The binding site on the bacterial HigA-family addiction module antidote protein poses a mixed chemical problem: aliphatic and aromatic side chains lie beside glutamates and an exposed loop backbone. A binder, here a helical minibinder of 94 residues, must cover nonpolar surface while accommodating groups that are normally well solvated. All structures and binding effects described are computed rather than measured, and may be mistaken.

Target sequence: MVKNGLPAIHPGEFLREILEERGISQAEFSRMVGVSPMRISHIVKGTRPVTAEIALLFGRAFGQSPQYWLNLQAAYDLKLAERAIGGRLKAVSELAPA

Starting binder sequence: SEKEEAQKFVNRIKKLKANADKYTKEEFLHKAYRIVFSFVAHFNENGSEESLEALLEAIREALEYKGFSKELIEEKLKEMRELNEKMKDYRKNQ

Binder helix 2 lies across target Pro7, Ile9, Phe14 and Tyr68, beside the acidic Glu13 and Glu17. Binder helix 4 reaches the target's N-terminal loop around Leu6 and, farther along, target Leu78 and Glu82. Each candidate is built from and compared with the incumbent, the best design so far.

## Candidate 1

With Arg34Tyr and Lys76Thr installed, the binder is predicted to be far inferior. On helix 2, tyrosine still lies against target Glu13, Phe14 and Glu17 but forfeits arginine's salt bridges to both glutamates and its contact with Ile9. On helix 4, threonine loses the hydrogen bond to the backbone of target Lys3. Binder Ser38 also stops packing against target Tyr68. The cost cannot be apportioned between the mutations, and neither is kept.

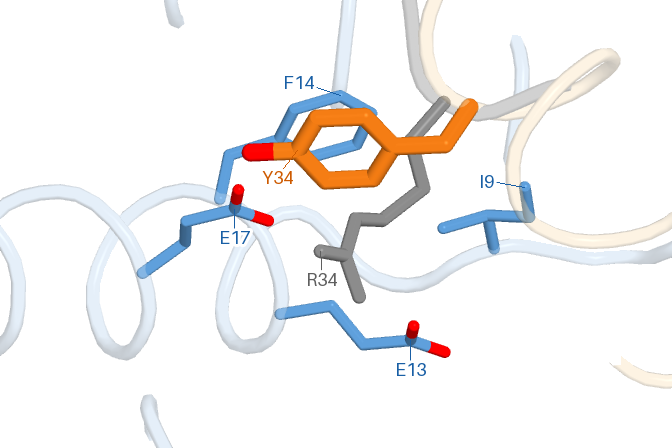
Arg34Tyr beside target Ile9, Glu13, Phe14 and Glu17, with the old side chain gray, the new one orange and target residues blue. Throughout, dashed lines are the polar contacts of just the one model drawn; the text follows the consensus of the predictions, so the two can differ.

## Candidate 2

Here Leu72Val and Lys76Tyr, both on binder helix 4, lower predicted binding. Binder position 72 has no persistent target contact with either residue. Tyr76 exchanges the hydrogen bond to target Lys3 for packing against target Leu6, which gains binder Leu29 as a neighbor and loses Leu83. The ring may disturb the fit around this loop, although an internal effect of valine is also possible.

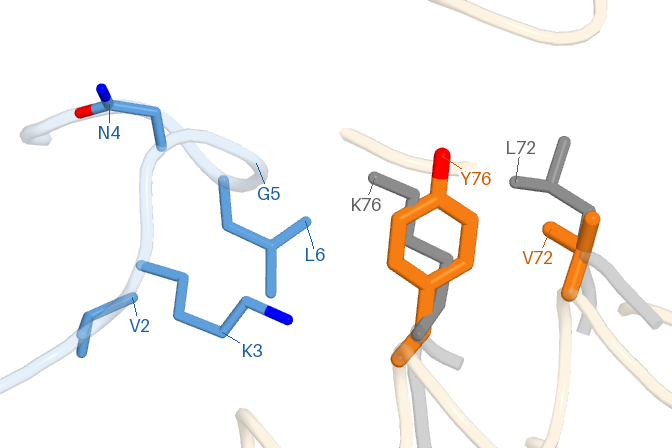
Lys76Tyr and Leu72Val with the target loop from Val2 to Leu6.

## Candidate 3

Leu72Phe is predicted to be binding-neutral. Neither leucine nor the larger phenylalanine consistently reaches the target, so this binder position appears to contribute little directly. The incumbent is retained, as after every tie.

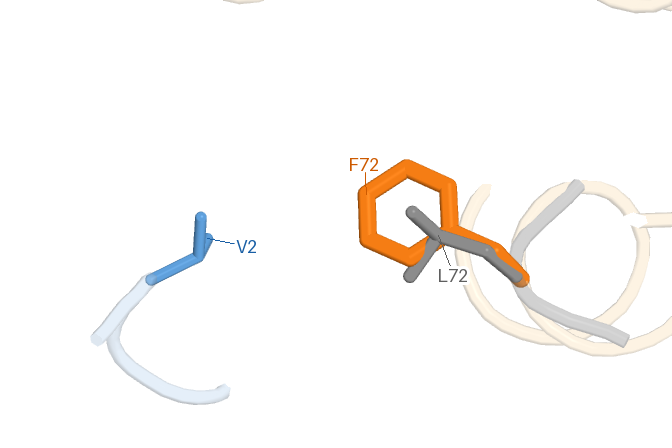
Binder Leu72Phe shown with target Val2.

## Candidate 4

In the Tyr33Pro variant, binding is expected to fall sharply relative to the incumbent. Tyr33 rests on target Leu6 and Pro7, whereas the mutant cannot be placed reliably on the target. Proline removes the aromatic surface and lacks the amide hydrogen needed within a helix, so it probably distorts helix 2 as well.

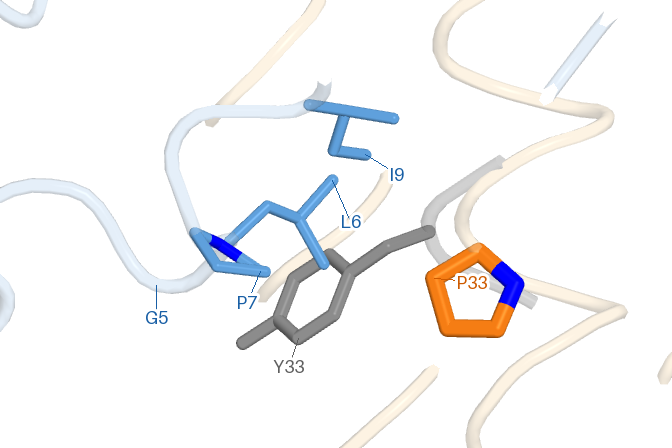
Tyr33Pro with target Gly5, Leu6, Pro7 and Ile9.

## Candidate 5

Met80Trp gives a much poorer binder in the prediction. Both side chains only graze target Leu6 from helix 4, but neighboring binder Glu79 loses its packing against target Gly5 and Leu6. The bulky indole may unsettle the way this helix meets the loop. New contacts from binder Tyr33 to target Pro7 and Ile9 do not compensate.

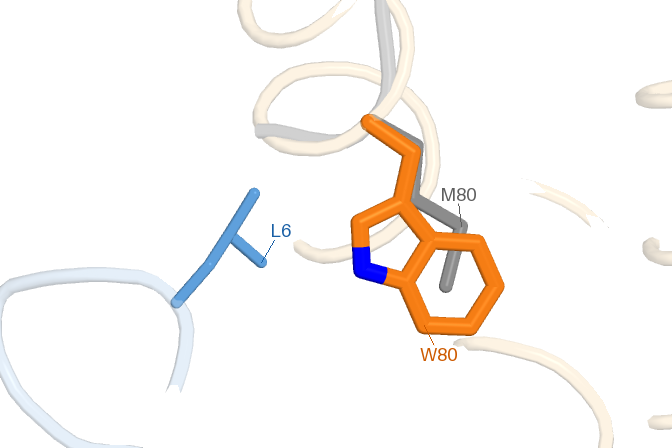
Met80Trp beside target Leu6.

## Candidate 6

Here Lys76Ile keeps computed binding steady. The hydrogen bond to the backbone of target Lys3 gives way to nonpolar contact with target Val2. That bond therefore seems replaceable, and its loss alone is unlikely to explain the earlier double mutants.

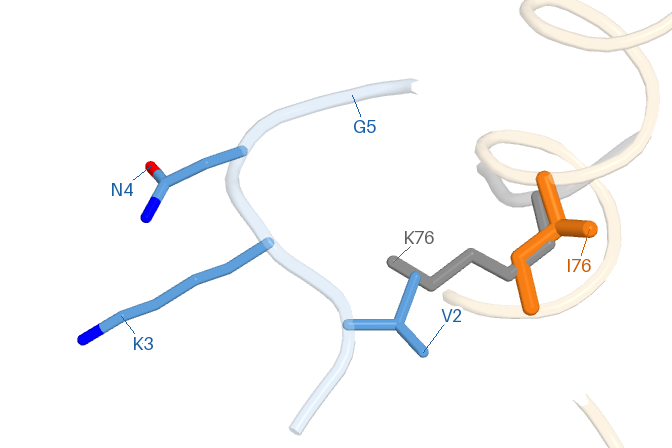
Lys76Ile with target Val2, Lys3, Asn4 and Gly5.

## Candidate 7

His30Val is a large predicted loss for binding. On helix 2, histidine both touches target Ile9 and hydrogen-bonds to target Glu13; with valine, no dependable model of the complex emerges. A short, branched hydrocarbon cannot supply that hydrogen bond, which plausibly contributes to the decline.

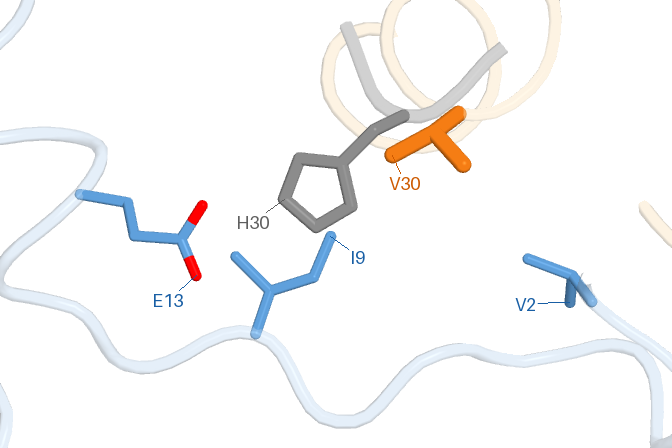
His30Val with target Val2, Ile9 and Glu13.

## Candidate 8

For His30Tyr, binding is expected to decrease relative to the incumbent. Tyrosine preserves contact with target Ile9 and a hydrogen bond to Glu13, and adds packing against Pro7 and Glu13. These contacts do not explain the decrease, a reminder that touching more of the target need not mean fitting it better.

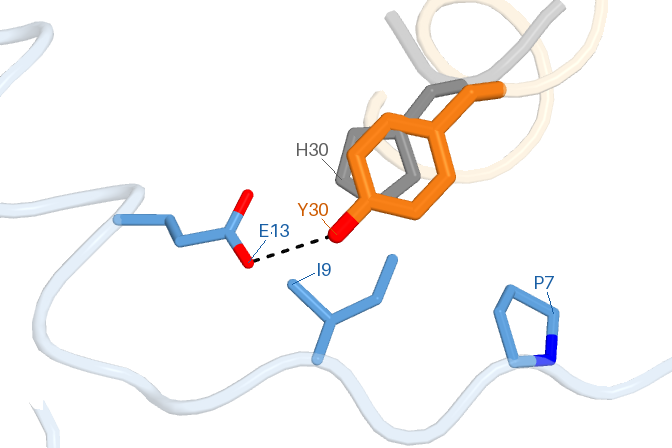
His30Tyr beside target Pro7, Ile9 and Glu13.

## Candidate 9

With Glu79Arg installed, the binder is predicted to be equivalent. Arginine stays against target Leu6 but gives up glutamate's packing and backbone hydrogen bond with target Gly5. Tolerance of a charge reversal suggests that this helix 4 position, which faces uncharged loop residues, needs no particular charge.

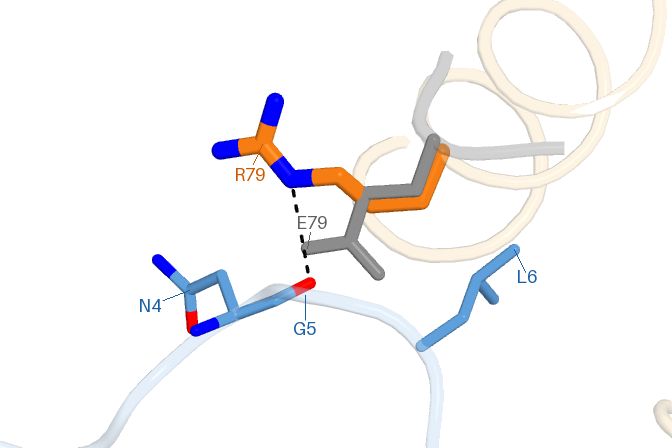
Glu79Arg with target Asn4, Gly5 and Leu6.

## Candidate 10

Arg34Glu leaves modelled binding about where it was. Glutamate keeps contact with target Ile9 and Phe14, but puts a negative charge near target Glu13 and Glu17 where arginine forms salt bridges. Binder Lys31 now pairs with Glu17 and may offset the repulsion. Position 34 apparently does not have to be cationic.

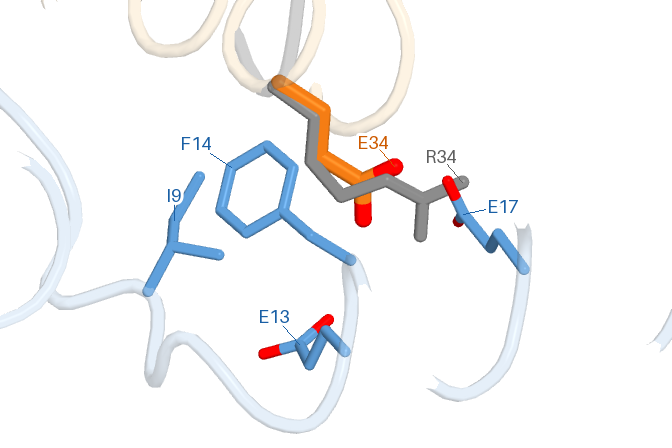
Arg34Glu among target Ile9, Glu13, Phe14 and Glu17.

## Candidate 11

Ser38Arg is a severe loss for predicted binding. The small serine on helix 2 sits against target Tyr68 and hydrogen-bonds to it, while the arginine variant yields no trustworthy binding geometry. The likely reason is that a long, charged side chain has no room where the two proteins approach so closely.

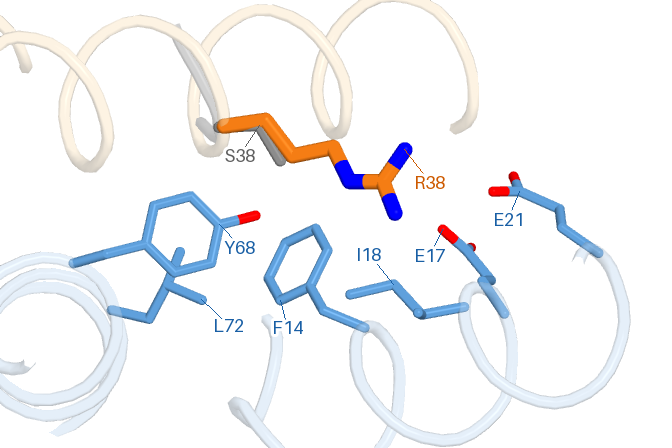
Ser38Arg with target residues including Phe14, Glu17, Tyr68 and Leu72.

## Candidate 12

When Arg34Phe and Met80Ala are combined, binding is expected to drop far below that of the incumbent. Phenylalanine covers target Ile9, Glu13, Phe14 and Glu17 without salt bridges, and alanine, like methionine, only brushes target Leu6. As with Tyr34, binder Ser38 loses its packing against target Tyr68. A rigid ring at position 34 may therefore shift helix 2, but neither aromatic mutation is tested alone.

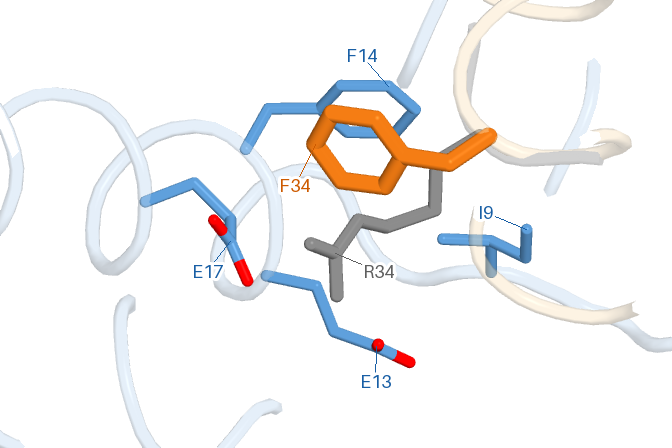
Arg34Phe among target Ile9, Glu13, Phe14 and Glu17.

## Candidate 13

Carrying Ala41Trp, the binder is predicted to be inferior. Alanine on helix 2 fits against target Tyr68 and Leu72, with a backbone hydrogen bond to target Asn71. Tryptophan extends the packing to Asn71 and Ala75 but loses that bond. Binder Phe37 parts from target Ala75, Glu79 from target Leu6, and Lys86 loses its salt bridge to target Glu82, as though the indole props the surfaces apart.

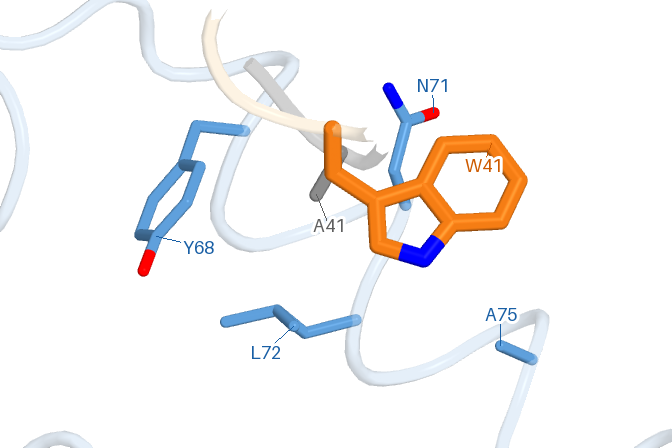
Ala41Trp with target Tyr68, Asn71, Leu72 and Ala75.

## Candidate 14

Here Ser38Ala holds predicted binding steady. Alanine cannot hydrogen-bond to target Tyr68, but its methyl group touches both that ring and target Phe14. Taken with the arginine result, this suggests that small size matters more at position 38 than the hydroxyl does.

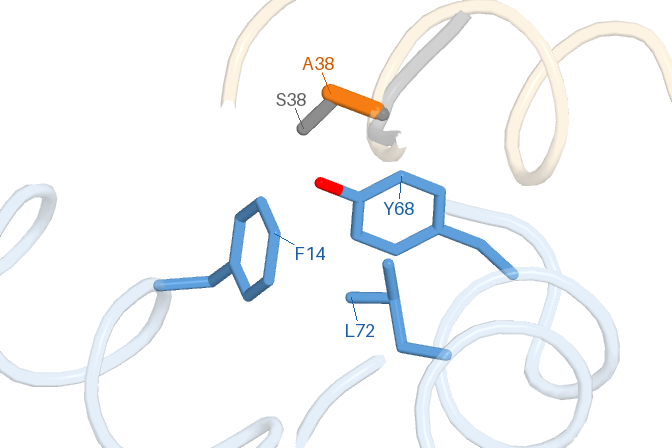
Ser38Ala with target Phe14, Tyr68 and Leu72.

## Candidate 15

Phe37Ile is a predicted gain for binding. Phenylalanine on helix 2 contacts target Pro7, Ile9, Phe14 and Ala75, whereas isoleucine keeps only Ile9 and Phe14. Around it, binder Tyr33 gains target Ile9, and binder Leu29 and Lys76 gain target Leu6, although Leu83 loses it. The smaller hydrophobic residue may let its neighbors settle closer to the target loop. This candidate becomes the incumbent.

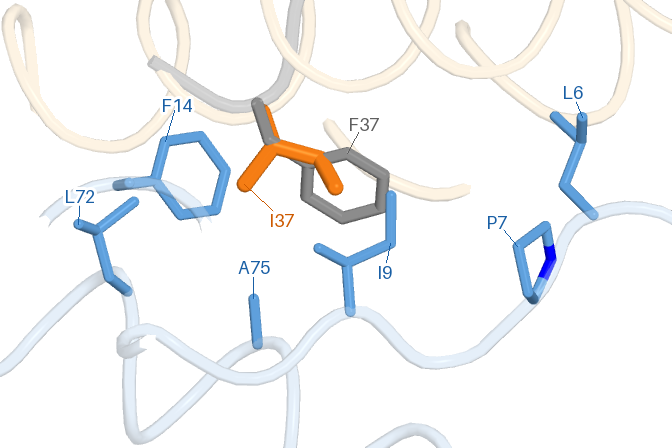
Phe37Ile with target residues including Pro7, Ile9, Phe14 and Ala75.

## Candidate 16

With Lys86Gln added to the Ile37 design, binding is expected to stay level. Glutamine on helix 4 gives up the salt bridge to target Glu82 and leans on target Leu78 instead. Either the new contact compensates or the ion pair is worth little, as is common where water competes. Lysine is retained.

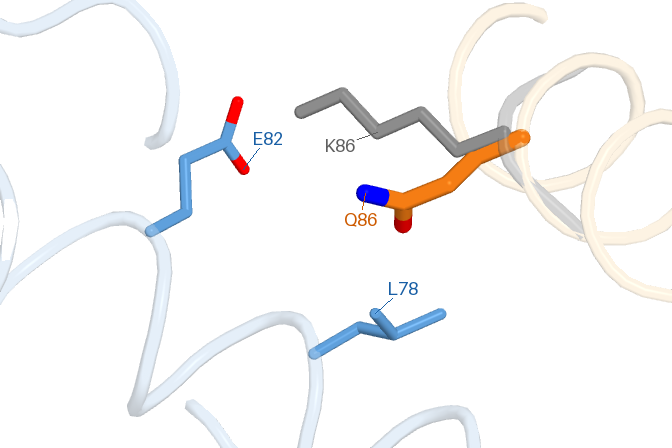
Lys86Gln beside target Leu78 and Glu82.

## Candidate 17

With Arg34Met and Arg91Ile installed, the binder is predicted to be superior. In the incumbent, Arg34 touches target Ile9 and Phe14 and pairs with Glu13. Methionine lies against all three and Glu17, while binder Lys31 forms a salt bridge to Glu17. A flexible, nonpolar chain may suit this patch when a neighbor supplies the charge. On helix 4, Ile91 contacts target Asn71 just as arginine does. Neither mutation is isolated, and both are carried forward.

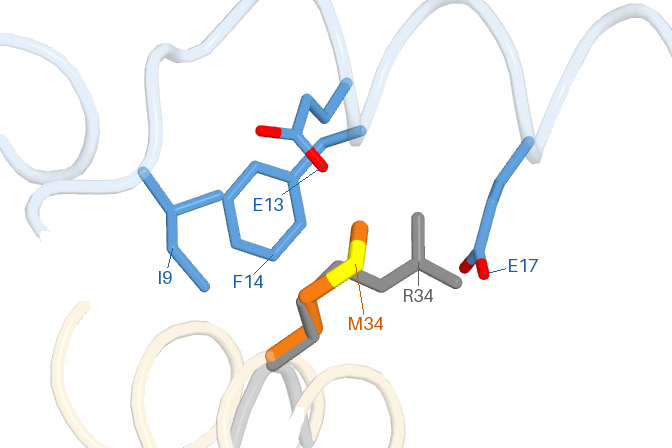
Arg34Met among target Ile9, Glu13, Phe14 and Glu17.

## Candidate 18

Here His30Arg keeps computed binding steady. Arginine maintains contact with target Ile9 and replaces the hydrogen bond to Glu13 with a salt bridge, apparently filling both of histidine's roles. Elsewhere, binder Lys86 and Met87 lose packing against target Glu82 and Ala74, respectively. Histidine is retained.

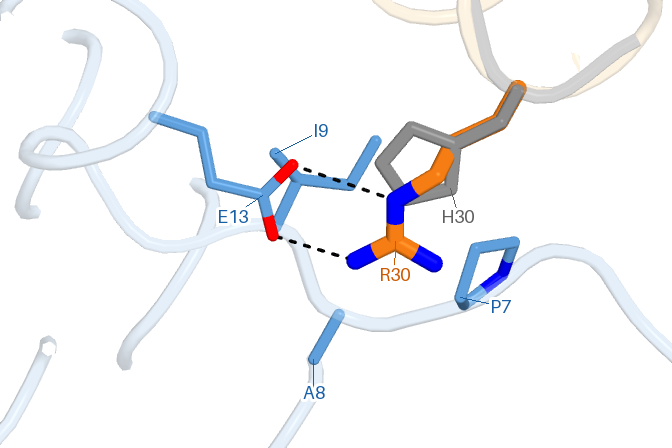
His30Arg with target Pro7, Ala8, Ile9 and Glu13.

## What the target favors

The best design overall is candidate 17, which carries Arg34Met, Phe37Ile and Arg91Ile and is predicted to bind far better than the starting binder.

Final binder sequence: SEKEEAQKFVNRIKKLKANADKYTKEEFLHKAYMIVISFVAHFNENGSEESLEALLEAIREALEYKGFSKELIEEKLKEMRELNEKMKDYIKNQ

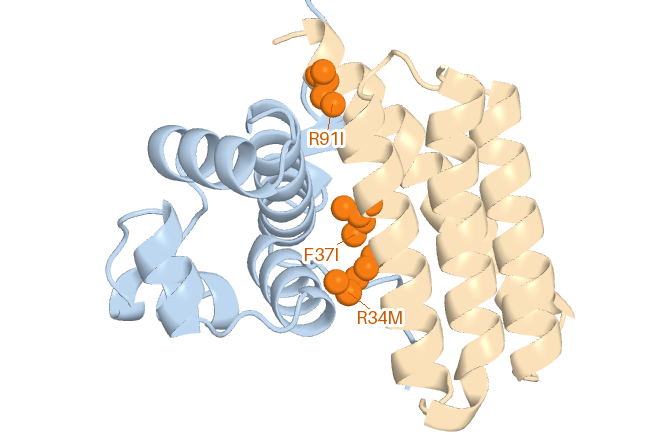
The final complex, with the target pale blue, the binder pale orange and side chains that differ from the start as orange spheres.

In the confidently modelled final interface, binder helix 2 provides the central contacts. The predictions favor moderately sized nonpolar side chains over target Ile9 and Phe14: isoleucine at position 37 and, on evidence shared with Ile91, methionine at 34. They favor keeping Tyr33 against the target loop, histidine or arginine at 30 toward target Glu13, and small residues facing target Tyr68, namely serine or alanine at 38 and alanine at 41. Binder Lys31 provides a countercharge for target Glu17.

Binder helix 4 covers target Val2 and Leu6 through positions 76, 79 and 80, and meets the target helix bearing Asn71 and Leu78 through Met87, Tyr90 and Ile91. Its charges at 76, 79 and 86 appear individually replaceable, whereas Met80 is best retained. The predictions disfavor proline at 33, valine or tyrosine at 30, bulky replacements at 38, 41 and 80 and, less certainly, aromatic rings at 34.